Scientist: The target is a protein of the Pseudomonas prophage PSSB64-02, possibly a single domain, and the binder is a nanobody. What is the site like?

Target: MTLHQATIDEARDCARLFRLGRDIEGALKMVELIDRSMPLLGEMSAVDQAKGAQVLGEILACQERQDWIGLADWLEVEFVELF

Starting nanobody: EVQLVESGGGLVQPGGSLRLSCAASGFTIMLRGMSWVRQAPGKGLEWIGRIRVLGGTEYNPSLKSLVTISRDNSKNTLYLQMNSLRAEDTATYYCAREPPFELFPPPNPLDALDYWGQGTTVTVSS

In silico complex, binder last:
């Protein structure tokens, strides 16, 4: 399993936790996921890094307003597409 | 190996301006929120402000009119512009990195910072 595919699988697992209302578990997994993803994003082109920053910013905004379903949507669609 | 290296400090006269730089390595600065913090001699840490991943800024209300935070993503560098400097602005200035996500963010923004630079010293003296 590639590091990219593992990251995609983890993002989907994390989104599922948010959709199940397991917000604390989802948030904890998301911290680990994002931290492990930073080196992968850092190795990408400037264009892909800018896209990554936009997606991360939207995920953070969802977390700040406690929009857990929106956050799950960003993880499953936009975040996985970075990899 | 994450490194944050501040520069641009020095002696400046009251009323003057100064721009500090923070060169980041080991991570991509635009993928993280970043803060500036200062410590005057013999005093505690004072949070100055932050820049978010999407570029929005937030400042300590007591300093908001005097400072501007920016970054240059192509140089992986964070900046602090300071204007109308006073003797009380004499301090060591640090840049610091925010975690990518905080489960229970602390009310004090200083407690959210996960990596700090070595600092650069600014002296404001007539």
């Amino acid at each position: 399993m590639t590091l990219h595919q593992a990251t995609i699988d983890e993002a989907r697992d994390c989104a599922r936790l948010f959709r199940l209302g397991r917000d604390i578990e989802g948030a904890l997994k998301m911290v680990e996921l994002i931290d492990r993803s930073m080196p992968l994003l850092g190795e990408m082109s400037a264009v892909d890094q800018a896209k990554g920053a936009q997606v991360l910013g939207e995920i953070l905004a969802c977390q700040e307003r406690q929009d857990w379903i929106g956050l799950a949507d960003w993880l499953e669609v936009e975040f996985v597409e970075l990899f | 190996e994450v490194q944050l290296v501040e520069s641009g400090g020095g002696l400046v006269q009251p009323g003057g301006s100064l721009r500090l730089s923070c060169a980041a390595s080991g991570f991509t600065i635009m993928l993280r929120g970043m803060s500036w913090v200062r410590q005057a001699p013999g005093k505690g840490l004072e949070w100055i402000g932050r820049i978010r991943v999407l570029g929005g800024t937030e400042y300590n209300p007591s300093l908001k009119s005097l400072v501007t935070i920016s970054r240059d993503n192509s140089k992986n560098t964070l900046y602090l512009q300071m204007n109308s400097l006073r003797a009380e602005d004499t301090a060591t200035y640090y840049c610091a990195r925010e975690p990518p996500f905080e489960l229970f963010p602390p009310p004090n923004p200083l407690d959210a910072l996960d990596y700090w630079g070595q600092g650069t010293t600014v002296t404001v003296s007539s």

Colleague: It is mostly helical, mixing hydrophobic side chains with glutamines and acidic residues. All structures and binding effects here are computed, not measured. Numbering runs sequentially along each chain, without an antibody scheme.

Scientist: What happens with T28S in CDR1 and F101A in CDR3?

Colleague: That variant is expected to be a much weaker binder. The nanobody's T28 only grazes the target, whereas F101 rests against target A27, M30, V31 and Q63. Losing the ring plausibly matters, but the variant has no reliable pose, and two residues change together.

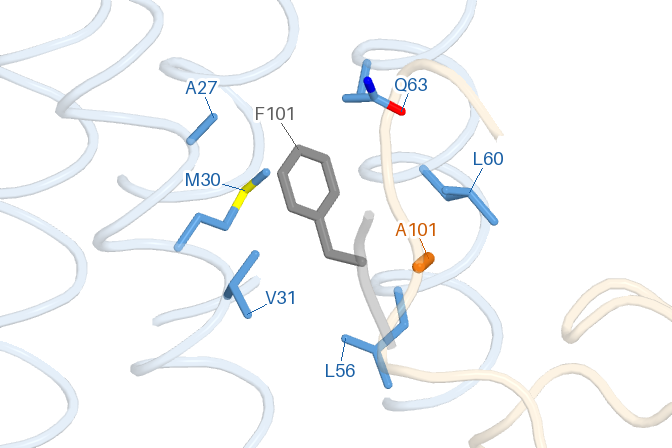
F101A overlaid on the earlier pose near target M30, V31 and Q63, with the old side chain gray, the new orange and target residues blue. These views use one predicted model apiece and draw its polar contacts as dashes; a bond that most other predictions lack is treated as absent in the text.

Scientist: And F101L alone?

Colleague: It is a far poorer predicted binder, with no dependable placement. Leucine is hydrophobic too, so the phenyl ring's size or flat shape seems to matter.

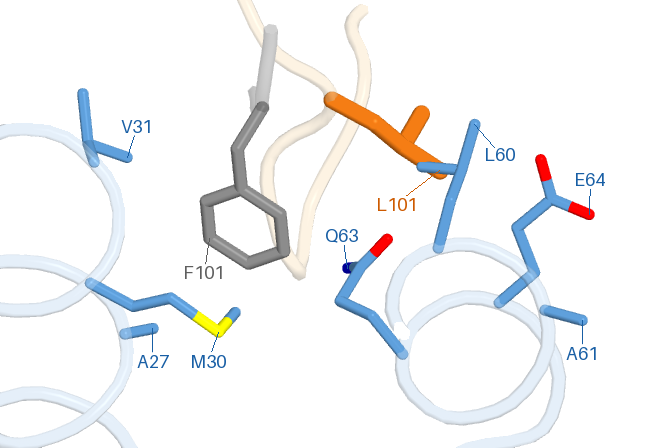
F101L overlaid on the earlier pose near target A27, M30 and Q63.

Scientist: What about T28L with R52H in CDR2?

Colleague: Expect a much weaker binder. R52 forms a salt bridge with target E64, which a shorter, mostly neutral histidine probably cannot keep. The new contacts are uncertain, and T28L may contribute.

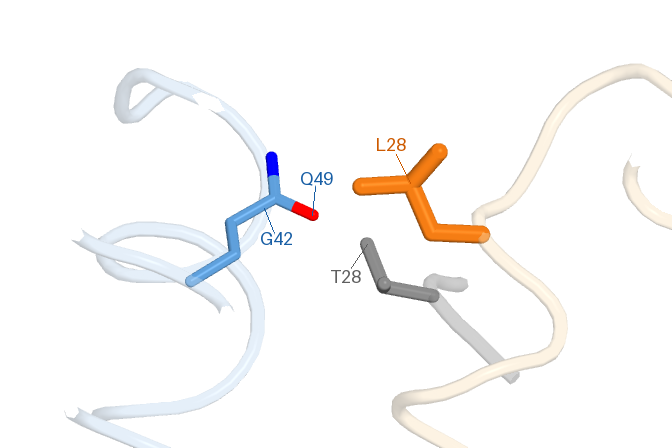
T28L beside target G42 and Q49.

Scientist: How do M30Y in CDR1 and F101I fare?

Colleague: They give a far poorer predicted binder. The nanobody's M30 lies against target Q49, A50 and A53. Tyrosine may fit badly there, and branched isoleucine may not replace the ring, but no trustworthy pose settles it.

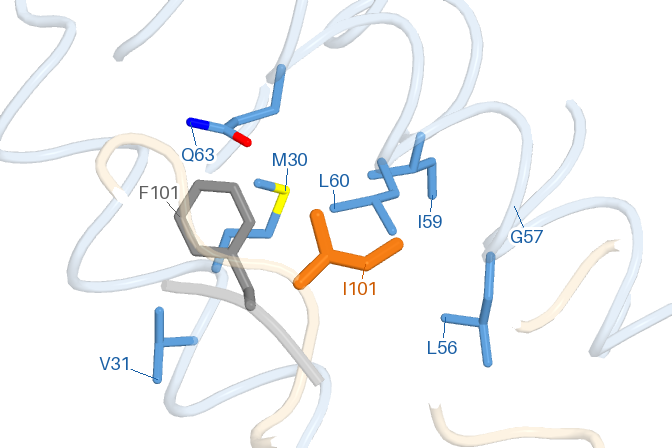
F101I overlaid on the earlier pose near target M30, V31 and L60.

Scientist: And L54A in CDR2 with L103S in CDR3?

Colleague: This is expected to be a much weaker binder. L54 touches target Q54 and G57, and L103 touches target A27. Shortening both presumably sacrifices packing, though the variant cannot be placed confidently.

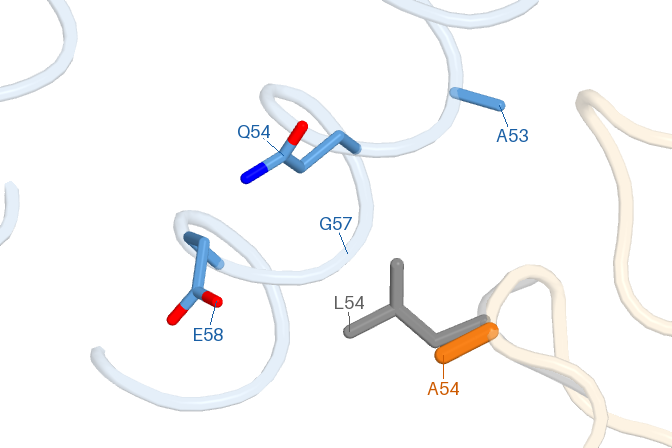
L54A overlaid on the earlier pose near target Q54 and G57.

Scientist: What does E102F do in CDR3?

Colleague: It makes a far better predicted binder and becomes the working design. The glutamate hardly reaches target Q63, whereas F102 hydrogen-bonds to it through its backbone. Elsewhere, L54 gains target E58 and P100 loses target D35. A backbone bond needs no ring, so the benefit may come from repositioning the loop or removing a negative charge near an acidic surface.

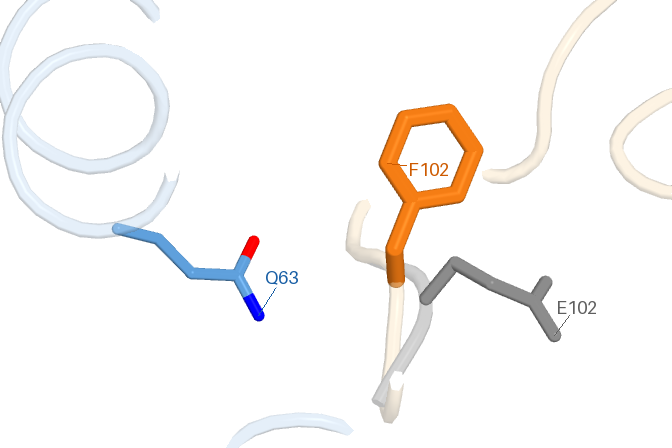
E102F beside target Q63.

Scientist: On that background, what about L31H in CDR1 with L54N?

Colleague: The pair gives a far poorer predicted binder. L31 sits against target L41 and A53, and L54 against target Q54, G57 and E58. Polar replacements may disrupt that packing, but their pose is unresolved.

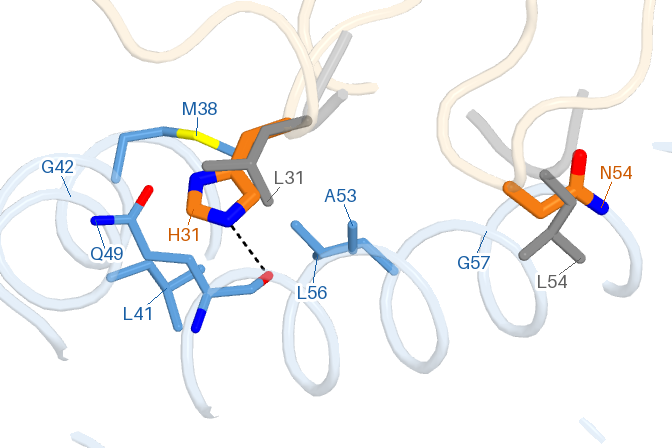
L31H and L54N near target L41, A53 and G57.

Scientist: And R52G with F104Y in CDR3?

Colleague: A much weaker binder is expected. Glycine gives up the salt bridge to target E64 and makes no lasting contact. Nanobody position 104 goes from brushing target I24 to resting on Q66. The lost bridge is a plausible cause, though not an isolated one.

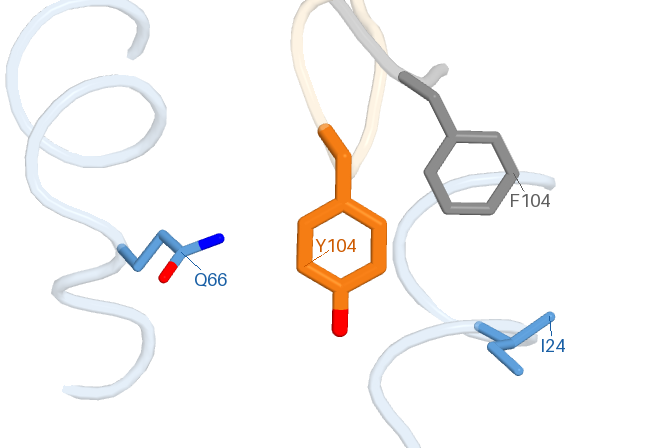
F104Y with target I24 and Q66.

Scientist: What about R32Y in CDR1?

Colleague: It is a far poorer predicted binder. Tyrosine presses against target M38, which arginine only skims, but T28 loses its hydrogen bond to target Q49, and CDR2 loses contacts with target G57 and E58. Accommodating the ring may displace neighboring residues.

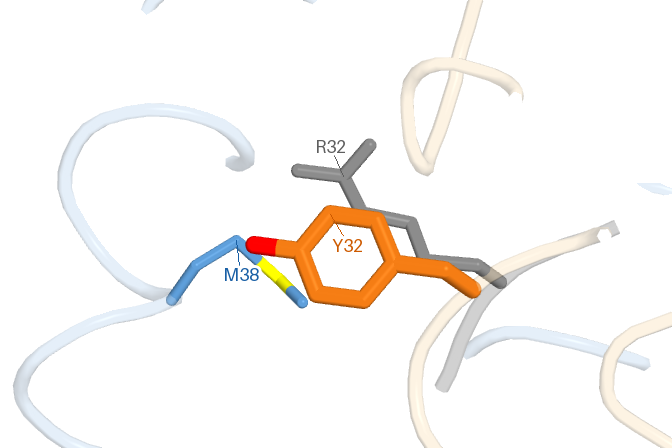
R32Y beside target M38.

Scientist: How about L31F with L54G?

Colleague: This is expected to be a stronger binder, and both mutations join E102F in the working design. F31 keeps leucine's contacts with target L41 and A53 and adds M38 and Q49, while G54 gives up leucine's packing and just brushes target A53. Nanobody R50 gains a salt bridge to target E64, although nanobody T28 and M30 lose contacts. The ring may fill a hydrophobic patch while glycine lets CDR2 settle, but neither can be credited alone.

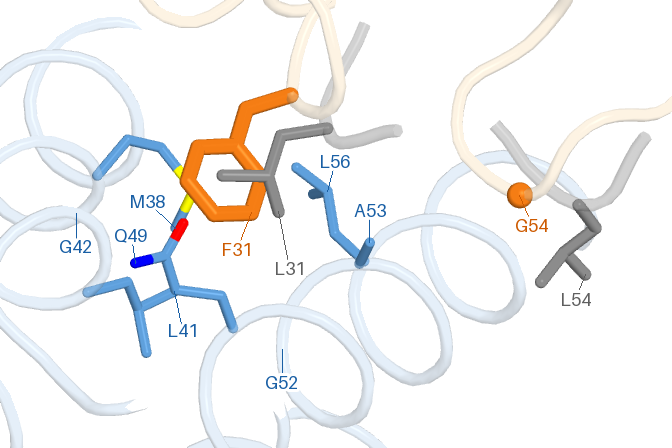
L31F and L54G near target M38, L41, Q49 and A53.

Scientist: From there, what do F31Y and R32N do?

Colleague: They yield a far poorer predicted binder, without a reliable pose. Tyrosine's hydroxyl may be unwelcome where F31 meets target M38 and L41. R32 scarcely touches target D35, but losing its positive charge could also matter.

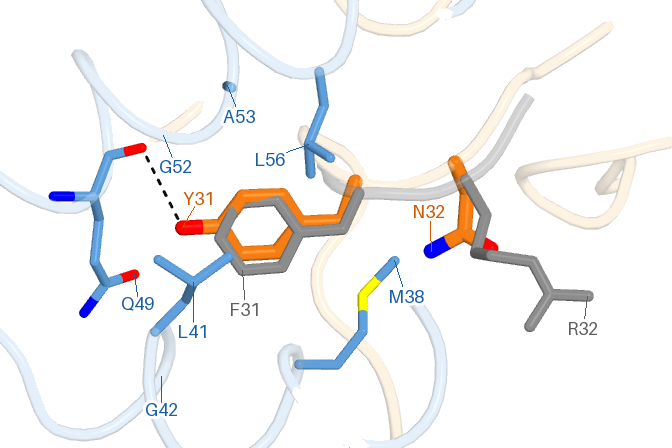
F31Y and R32N near target M38, L41 and Q49.

Scientist: And F101N?

Colleague: It is expected to be a much weaker binder. In the working design, F101 nestles among target F18, A27, M30, I34, L60, Q63, W68 and L71. Asparagine hydrogen-bonds to target Q63 and the A27 backbone but leaves most of that pocket untouched, and R50 loses its salt bridge. Polar bonds apparently cannot repay the lost hydrophobic burial.

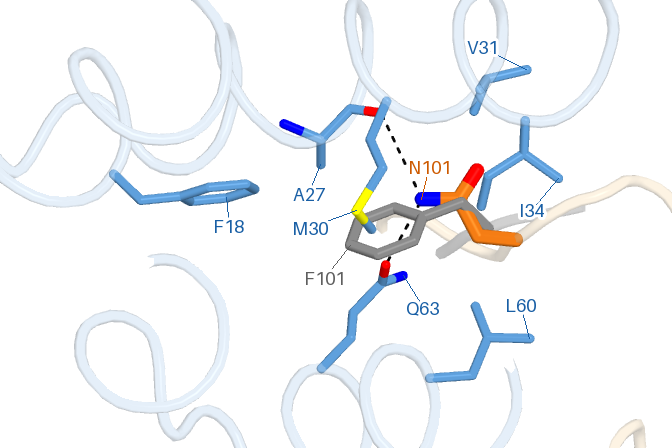
F101N among target F18, A27, M30 and Q63.

Scientist: What about R52Y with P100N in CDR3?

Colleague: That is a far poorer predicted binder. Tyrosine trades the salt bridge to target E64 for a glancing touch. P100 lies against target V31 and I34; asparagine keeps I34 and hydrogen-bonds to target D35. Meanwhile, F101 loses target F18, I34 and L60, so proline's rigidity may help seat the ring, although R52Y confounds that reading.

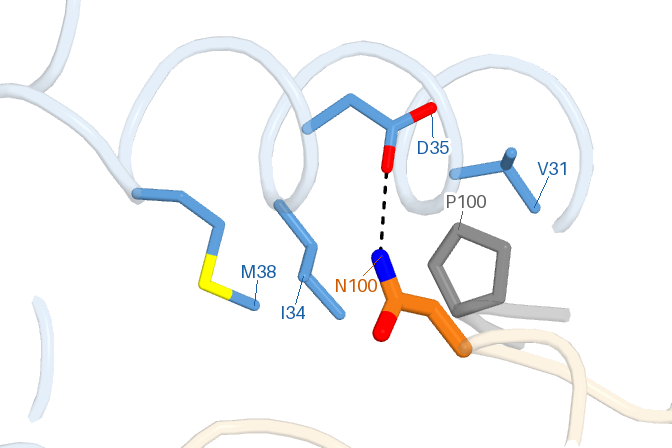
P100N near target V31, I34 and D35.

Scientist: And G54P?

Colleague: It is a comparable predicted binder, so the working design keeps glycine. Proline makes fuller contact with target A53 and adds Q54, which suggests room for a compact residue but little net reward for it.

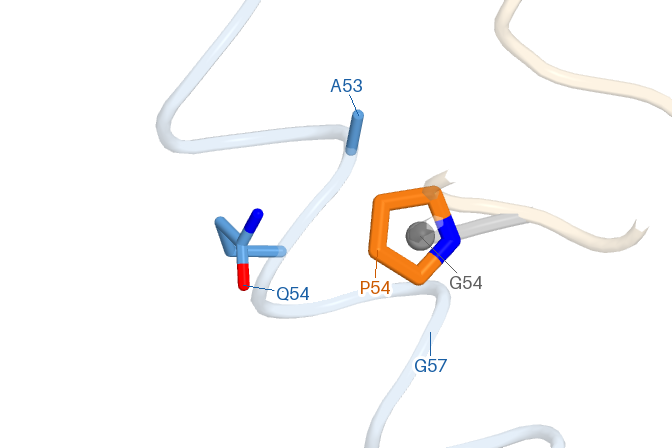
G54P near target A53, Q54 and G57.

Scientist: What does R32W do?

Colleague: The variant is expected to be a much weaker binder. Arginine's faint contact with target D35 gives way to tryptophan against target M38, while R50 loses its salt bridge and V53 leaves target G57. As with tyrosine, a local gain seems to come at CDR2's expense.

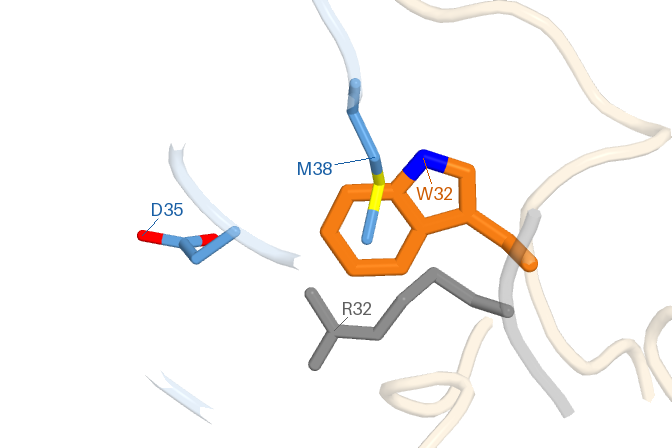
R32W beside target D35 and M38.

Scientist: How do M30Q and G54T fare?

Colleague: Together they make a far poorer predicted binder. Nanobody position 30 shifts from target Q49 to A53, and position 54 from grazing target A53 to resting on G57. These modest changes don't explain so large a drop.

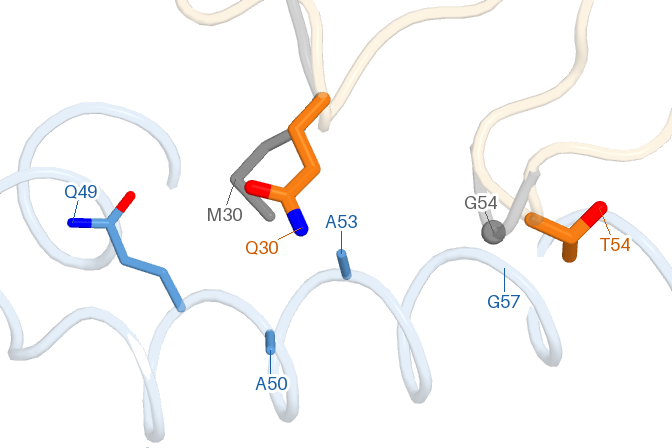
M30Q and G54T near target Q49, A53 and G57.

Scientist: What about F101L in this working design?

Colleague: Again, expect a much weaker binder. Leucine touches target M30, V31 and Q63 but misses the ring's other partners, including target F18, W68 and L71, and R50's salt bridge disappears. It appears too small for the pocket.

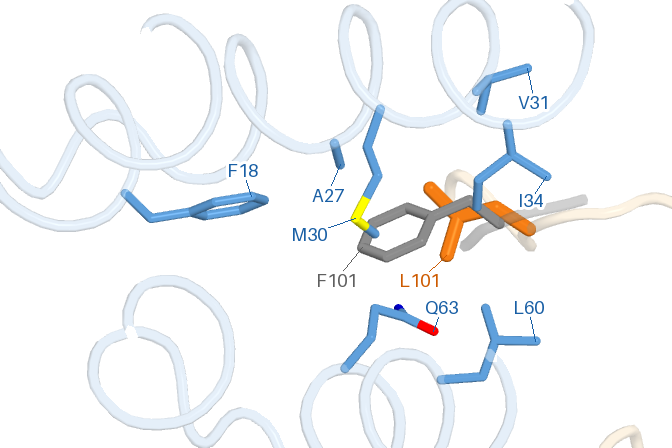
F101L among target F18, M30, V31 and Q63.

Scientist: And V53M in CDR2?

Colleague: It is a far poorer predicted binder. Valine fits against target A53, L56, G57 and L60, while methionine retains only L56, and F101 loses target F18. A short, branched side chain probably suits this close approach to the helix better than a long, flexible one.

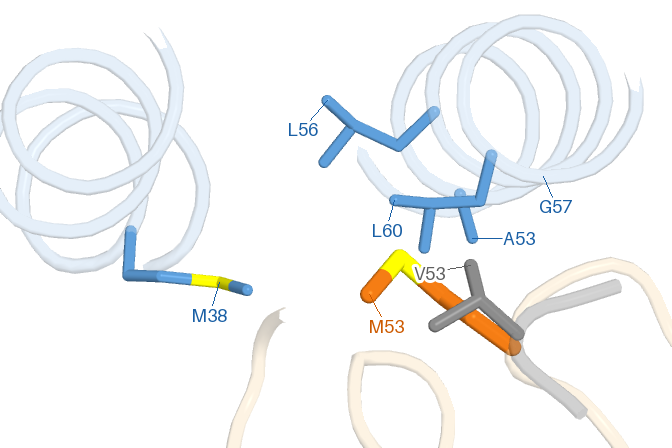
V53M near target A53, L56, G57 and L60.

Scientist: Which design comes out best overall?

Colleague: The one carrying L31F, L54G and E102F. It is a far better predicted binder than the start, with a confidently modelled interface.

Final nanobody: EVQLVESGGGLVQPGGSLRLSCAASGFTIMFRGMSWVRQAPGKGLEWIGRIRVGGGTEYNPSLKSLVTISRDNSKNTLYLQMNSLRAEDTATYYCAREPPFFLFPPPNPLDALDYWGQGTTVTVSS

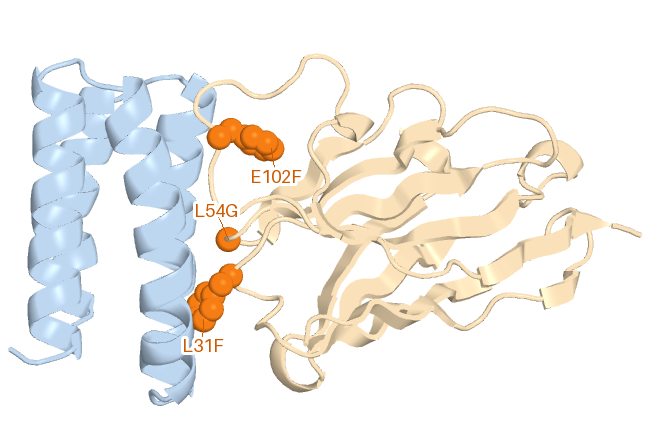
The final complex, with the target pale blue, the nanobody pale orange and the side chains that differ from the start as orange spheres.

Scientist: So what does this target want from a binder?

Colleague: The predictions favor phenylalanine at nanobody position 101, filling the pocket around target F18, M30 and W68, and compact V53 against the helix. They prefer phenylalanine to glutamate at 102, and favor F31 against target M38 and L41 when paired with glycine or proline at 54. Nanobody R50 and R52 supply positive charge for target E64, and P100 may steady CDR3, though that evidence comes from contacts and paired mutations.

They argue against smaller or polar residues at nanobody position 101, methionine at 53 and large aromatics at 32, and more tentatively against polar groups at 31. In these models, a new contact tends not to pay when it costs the pocket packing or the salt bridges.